# Swapping residues in a nanobody against NapD

The target is the chaperone NapD from Halomonas.

Target sequence: MSDQLLHIISFIVHARPEALKQTAEWITQHSIGEVMGEDAAGKLVVVAEHTDEQQLLALMDHVREQPGVIDAAFVYHEVVDALTADEPHVQEGEQ

Starting nanobody, numbered sequentially along the chain: EVQLVESGGGLVQAGGSLRLSCVASGITIGGSKMAWYRQPPGNERDWVATIGRRGTKYADSVKGRFTVSRDNAKNTLYLQMNSLEPEDTATYYCWDFINPIWGQGTLVTVSS

The predicted pose of the binder on its target:
Amino acid sequence: MSDQLLHIISFIVHARPEALKQTAEWITQHSIGEVMGEDAAGKLVVVAEHTDEQQLLALMDHVREQPGVIDAAFVYHEVVDALTADEPHVQEGEQ
Amino acid sequence: EVQLVESGGGLVQAGGSLRLSCVASGITIGGSKMAWYRQPPGNERDWVATIGRRGTKYADSVKGRFTVSRDNAKNTLYLQMNSLEPEDTATYYCWDFINPIWGQGTLVTVSS
Repeated sequence: MSDQLLHIISFIVHARPEALKQTAEWITQHSIGEVMGEDAAGKLVVVAEHTDEQQLLALMDHVREQPGVIDAAFVYHEVVDALTADEPHVQEGEQ
Repeated sequence: EVQLVESGGGLVQAGGSLRLSCVASGITIGGSKMAWYRQPPGNERDWVATIGRRGTKYADSVKGRFTVSRDNAKNTLYLQMNSLEPEDTATYYCWDFINPIWGQGTLVTVSS
């Protein structure tokens, strides 16, 4: 019995200003991605997770195909045990 | 074999409250991204709310009145609906973005 692994990626979406809102809405409403933030420069910070890594790659491709999207640039990839990912993270302190 | 089963709908007076449930079987929902949609009679399915590991998002029409939550021990997603209005009348569906299947939905009718 294999423990299920969860792949977590983050990437930056750069879109034309007039496409930013609808791109963020598509990601939120119709994809596995979560929009974590945006800035005035036309960038969205997107995080996504899936047990199948290929679905994450497909998400980035679909985002690049959205009207007005200039680029989707990978930031990081983390793999965790699905059980650990479902528990709240406990912060011991600040440094 | 993956199933999402919605329940908790019914007839309610305007201003009332309902809590919908979506029980998952064949998968563990955990903290994965899920959503509620609704289909008003004779209309297209509209997005209502999304819950993910890192937060929640709501359609403007329900913001402040509806709350999405989940209970991982029961493998269940909830939609708490307060201050219901006749325009909220619809069949409500839950959705799992990782295992995209539709259930039968649960009908909510809000009378004026």

Every structure and binding outcome here comes from computation, and nothing has been measured.

## 1. R53H + F97H

The R53H + F97H variant's predicted affinity sinks far below that of the starting design, our running best. In that design, R53 in CDR2 forms salt bridges with target E49 and D86, while F97 in CDR3 rests against target Q29 through I32. Histidine is mostly neutral and more polar than phenylalanine, so either site could suffer, but the variant cannot be placed reliably.

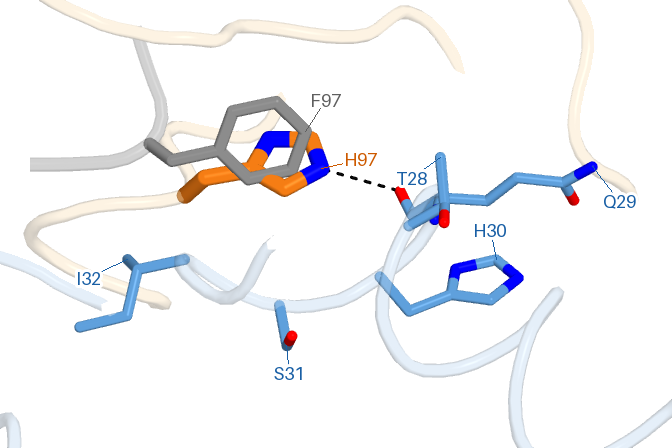
F97H beside target Q29 through I32, with the old side chain gray, the new one orange and target residues blue. Dashes in these pictures mark polar contacts in a single prediction; the text counts only contacts that most of the models share.

## 2. R53S + F97K

For R53S + F97K, the computed binding outlook is strongly negative. Again there is no trustworthy pose. Plausibly, serine leaves the target's acidic patch short of a positive partner, and lysine substitutes poorly for a flat ring.

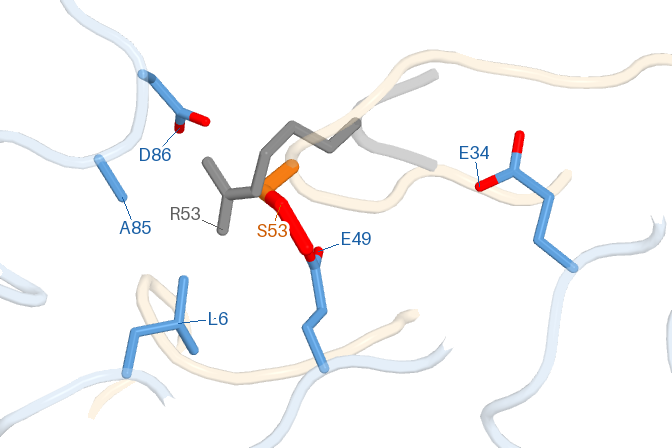
R53S near target E34, E49, A85 and D86.

## 3. G30S + I98F

Given G30S + I98F, predicted binding drops. Binder S30 only grazes target D86, as glycine does, while F98 keeps target H50 and also reaches E49. However, the binder shifts, and its G31 loses a backbone hydrogen bond to target D86. The larger ring may not repay that disturbance.

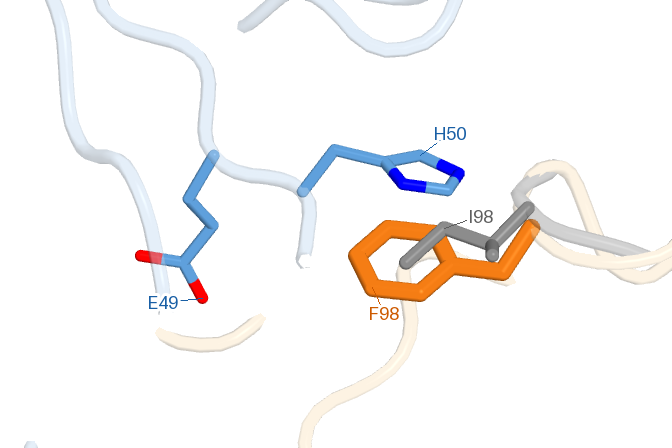
I98F beside target E49 and H50.

## 4. G30R + R54N

Computationally, the binder carrying G30R + R54N binds less well than the running best. Its R30 gains a hydrogen bond to the backbone of target L83, but N54 gives up salt bridges to target E34 and E49. In the shifted pose, binder R53 also loses its bridge to target D86. The lost charge pairing probably outweighs the gains.

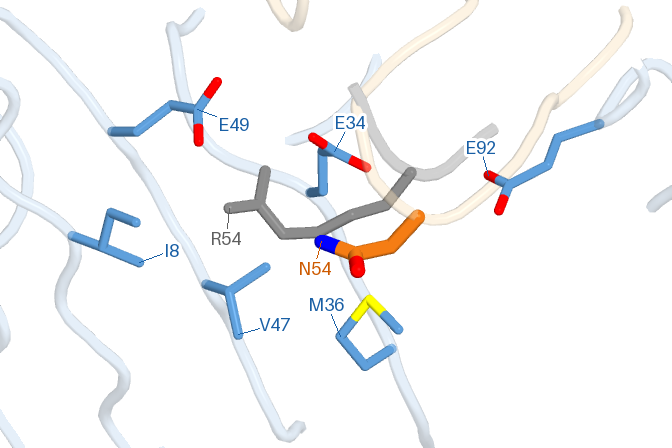
R54N among target E34, M36, V47 and E49.

## 5. K57N + F97Y

K57N + F97Y makes for a better predicted binder and becomes the running best. Binder Y97 preserves the ring's packing and adds a hydrogen bond to the backbone of target Q29. Binder N57 stays against target T28 but loses lysine's bond to the V35 backbone. Tyrosine's hydroxyl is an attractive explanation, although neither swap is tested alone.

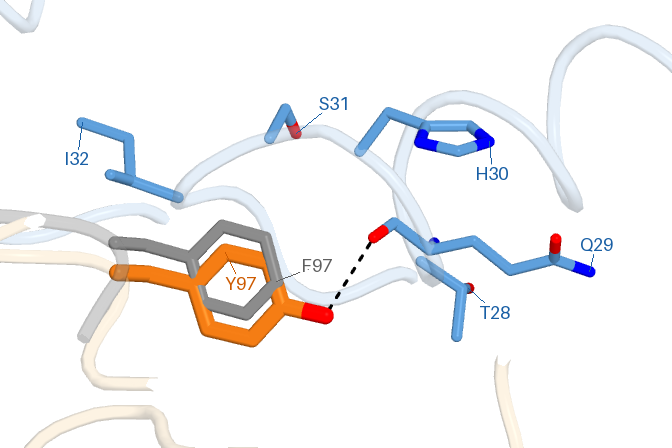
F97Y alongside target T28 through I32.

## 6. G30F + S32M

With G30F + S32M, the modelled hold on the target is much looser. Binder F30 still only brushes target D86, and M32 loses serine's faint contact with target E49. The pose moves, suggesting that extra bulk here disturbs CDR1 without finding a surface to cover.

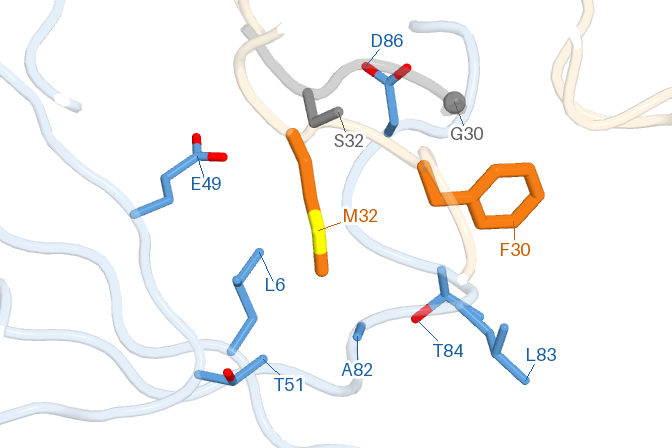
G30F + S32M near target E49, T51 and D86.

## 7. I29F + P100R

The I29F + P100R variant's predicted affinity rises above the running best, and both swaps carry forward. Neither old residue touches the target consistently. Now binder F29 lies against target L6, E49 and T51, while R100 just grazes target Q55. The new aromatic packing may help, though replacing proline could also alter CDR3.

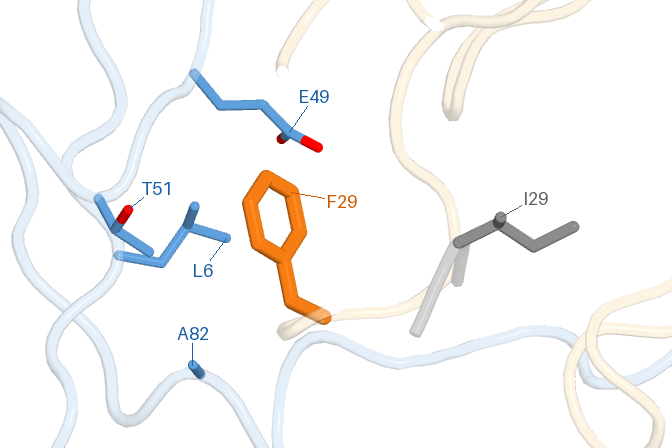
I29F near target L6, E49 and T51, with the old binder laid onto the new pose.

## 8. R54L + Y97F

The computed outlook for R54L + Y97F is much weaker binding. Binder L54 still contacts target M36 and V47 but cannot form salt bridges, and F97 loses the hydrogen bond to target Q29. The binder also shifts, losing its F29 packing. Hydrophobic contact alone seems insufficient at one or both swapped positions.

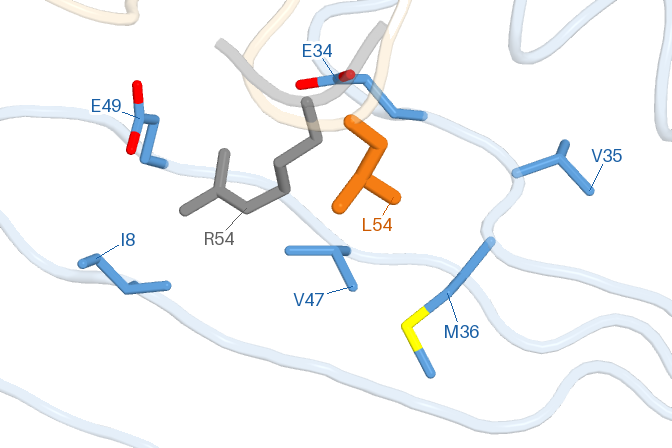
R54L beside target E34, M36, V47 and E49.

## 9. K33Q + R54H

Given K33Q + R54H, expected binding drops sharply. In the running best, K33 donates hydrogen bonds to the backbone of target I27, T28, S31 and G33, around a helix end where exposed carbonyls suit a positive charge. Both swaps remove positive charge, a likely cost, but the variant's pose is too uncertain to show which contacts survive.

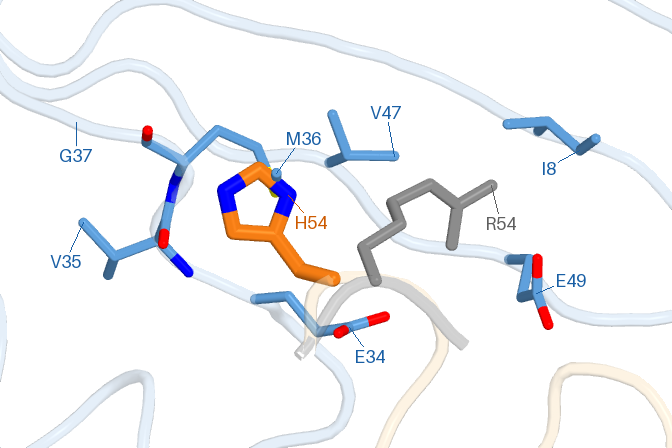
R54H near target E34, M36 and E49, with the variant laid onto the earlier design's pose.

## 10. T28R + G31S + G55T

T28R + G31S + G55T makes for a better predicted binder and takes over as the running best. Previously all three positions have little contact beyond G55's backbone bond to target E34. Binder T55 keeps that bond, hydrogen-bonds to target E34 through its hydroxyl and leans on M36. Binder R28 bonds to the backbone of target D86, and binder S31 makes a backbone hydrogen bond to the same residue.

Elsewhere, binder N72 gains contact with target P88 and H89, while binder F29 loses its packing. No single swap can take the credit.

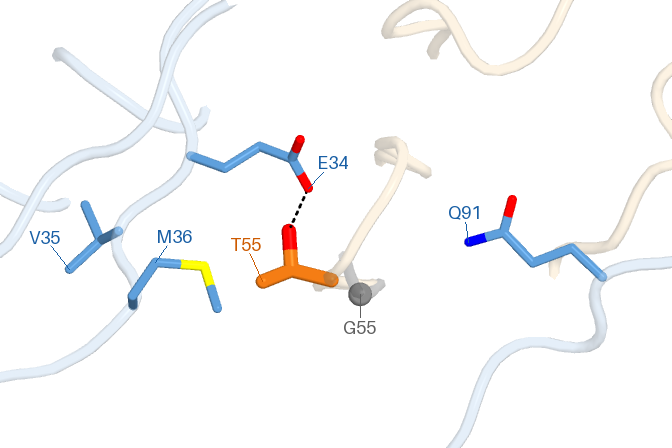
G55T beside target E34, V35, M36 and Q91.

## 11. I51S + G52Y

With I51S + G52Y, the computed hold is far looser. Both binder positions lose their contacts with target Q91. The tyrosine instead reaches target E34, V47 and E49, but the pose shifts and binder R53 loses hydrogen bonds to target E34 and A85. The ring may be crowding its neighbor.

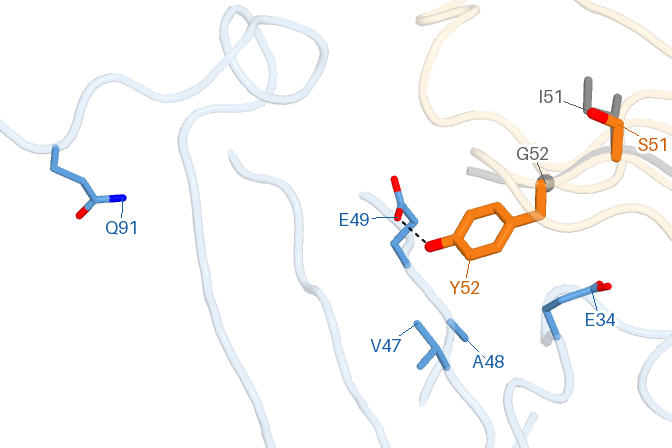
I51S + G52Y among target E34, V47, E49 and Q91.

## 12. R54G + Y97F

The R54G + Y97F variant's predicted affinity falls far below the running best. Binder G54 retains the backbone bond to target E34 but loses the E49 salt bridge and M36 packing. Binder F97 again lacks the bond to target Q29. As in variant 8, the two costs cannot be separated.

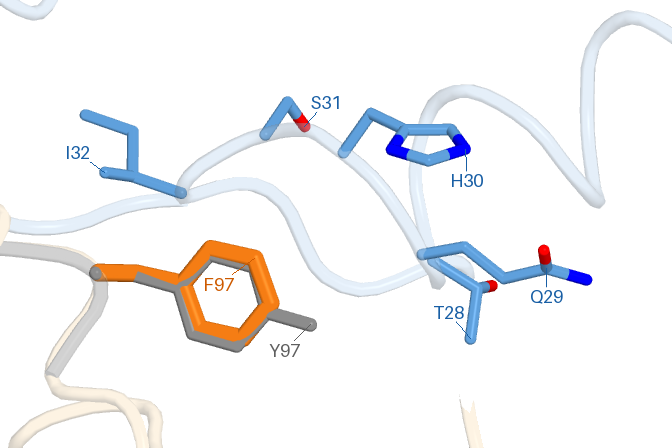
Y97F alongside target Q29, H30, S31 and I32.

## 13. G52R + R53D + R54A

For G52R + R53D + R54A, the modelled binding outlook is very poor. No dependable pose emerges. Both arginines that pair with target E49 are gone, and aspartate would probably repel that acidic patch. A new arginine at binder position 52 apparently cannot compensate.

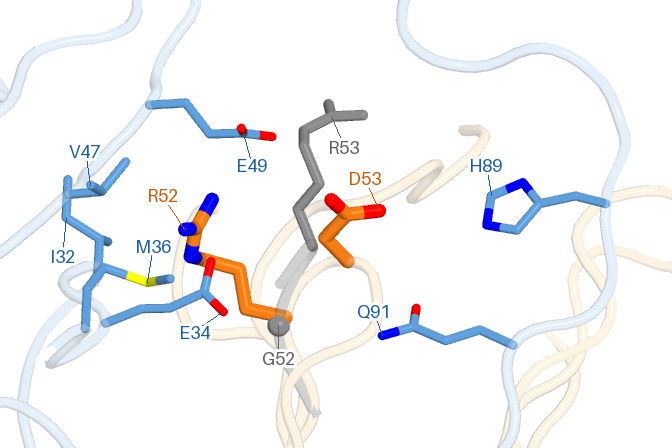
G52R + R53D near target E34, E49 and Q91, with the variant laid onto the earlier design's pose.

## 14. R53S + Y97L

Given R53S + Y97L, predicted binding drops. Binder S53 hydrogen-bonds to target E49 but lacks arginine's salt bridges. Binder L97 touches only target H30, whereas tyrosine spans Q29 through S31. Both smaller side chains seem to do only part of the job.

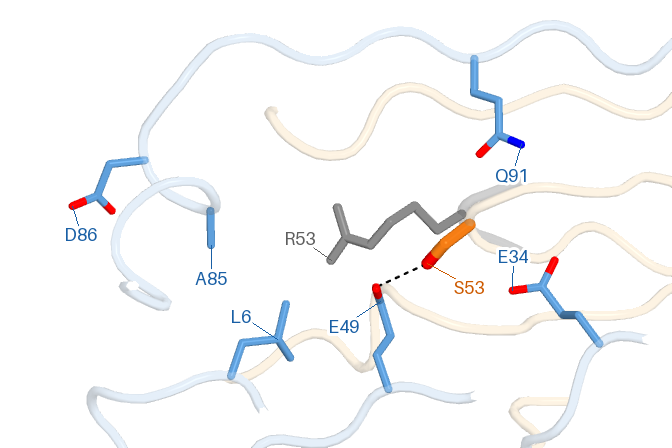
R53S beside target E34, E49, A85 and D86.

## 15. R28T + T55G

Computationally, the binder carrying R28T + T55G compares unfavorably with the running best. These reversions remove R28's bond to target D86, along with T55's hold on target E34 and M36. Because binder S31 stays, this supports a contribution from at least one of the other two swaps in variant 10.

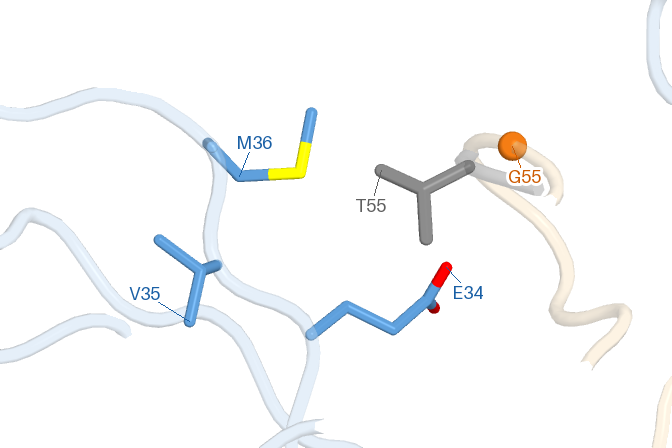
T55G near target E34, V35 and M36.

## 16. S31K + G52N

S31K + G52N makes for a worse predicted binder. Its K31 keeps the backbone bond to target D86 and adds packing there, without a salt bridge. Binder N52 trades glycine's bond to target Q91 for contact with E34, and binder R54 loses its bridge to target E49. Once more, a side chain at position 52 may disrupt CDR2.

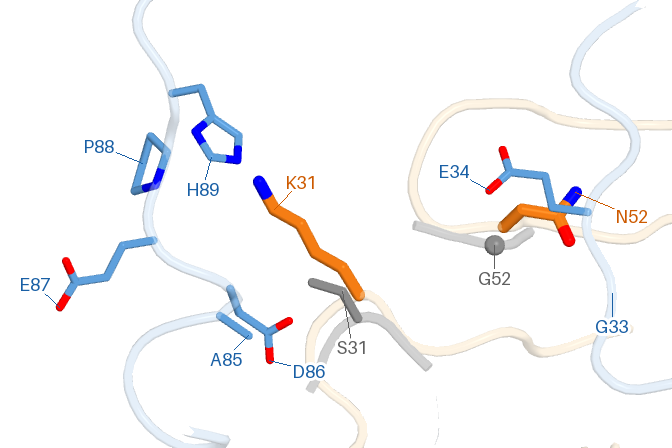
S31K + G52N near target E34 and D86.

## What the predictions favor

The best design overall is variant 10, predicted to bind far better than the start. It carries T28R + I29F + G31S + G55T + K57N + F97Y + P100R.

Final sequence: EVQLVESGGGLVQAGGSLRLSCVASGIRFGSSKMAWYRQPPGNERDWVATIGRRTTNYADSVKGRFTVSRDNAKNTLYLQMNSLEPEDTATYYCWDYINRIWGQGTLVTVSS

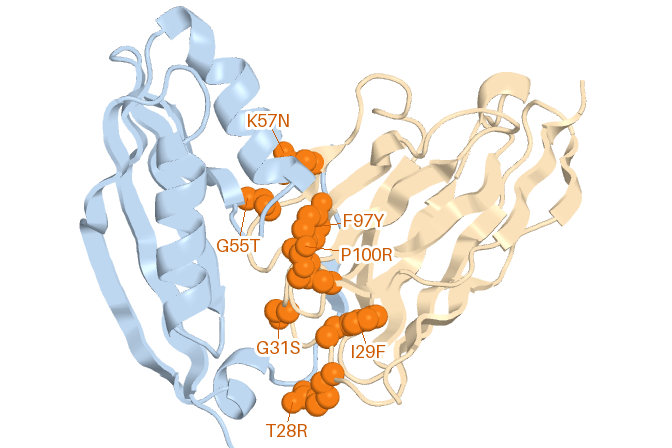
The whole final complex, with the target pale blue, the binder pale orange and side chains that differ from the start as orange spheres.

The predictions favor precisely placed positive charge: binder R53 and R54 at the acidic patch around target E49, and binder K33 at the helix end. Beside that helix, they favor an aromatic hydrogen-bond donor, binder Y97. They also favor keeping binder R28 and T55, a long donor reaching target D86 and a small hydroxyl-bearing residue beside target E34.

In the final model, the target's tail, H89 through Q95, runs along CDR2 and the framework, pairing backbones with binder V68, R70 and N72. Binder I51 and G52 help hold target Q91, while the framework contacts remain untested.

The predictions argue against removing the CDR2 arginines, losing the ring at binder position 97, replacing G52 or adding bulk at positions 30 and 32. Since swaps always come in combination, each of these preferences is an inference.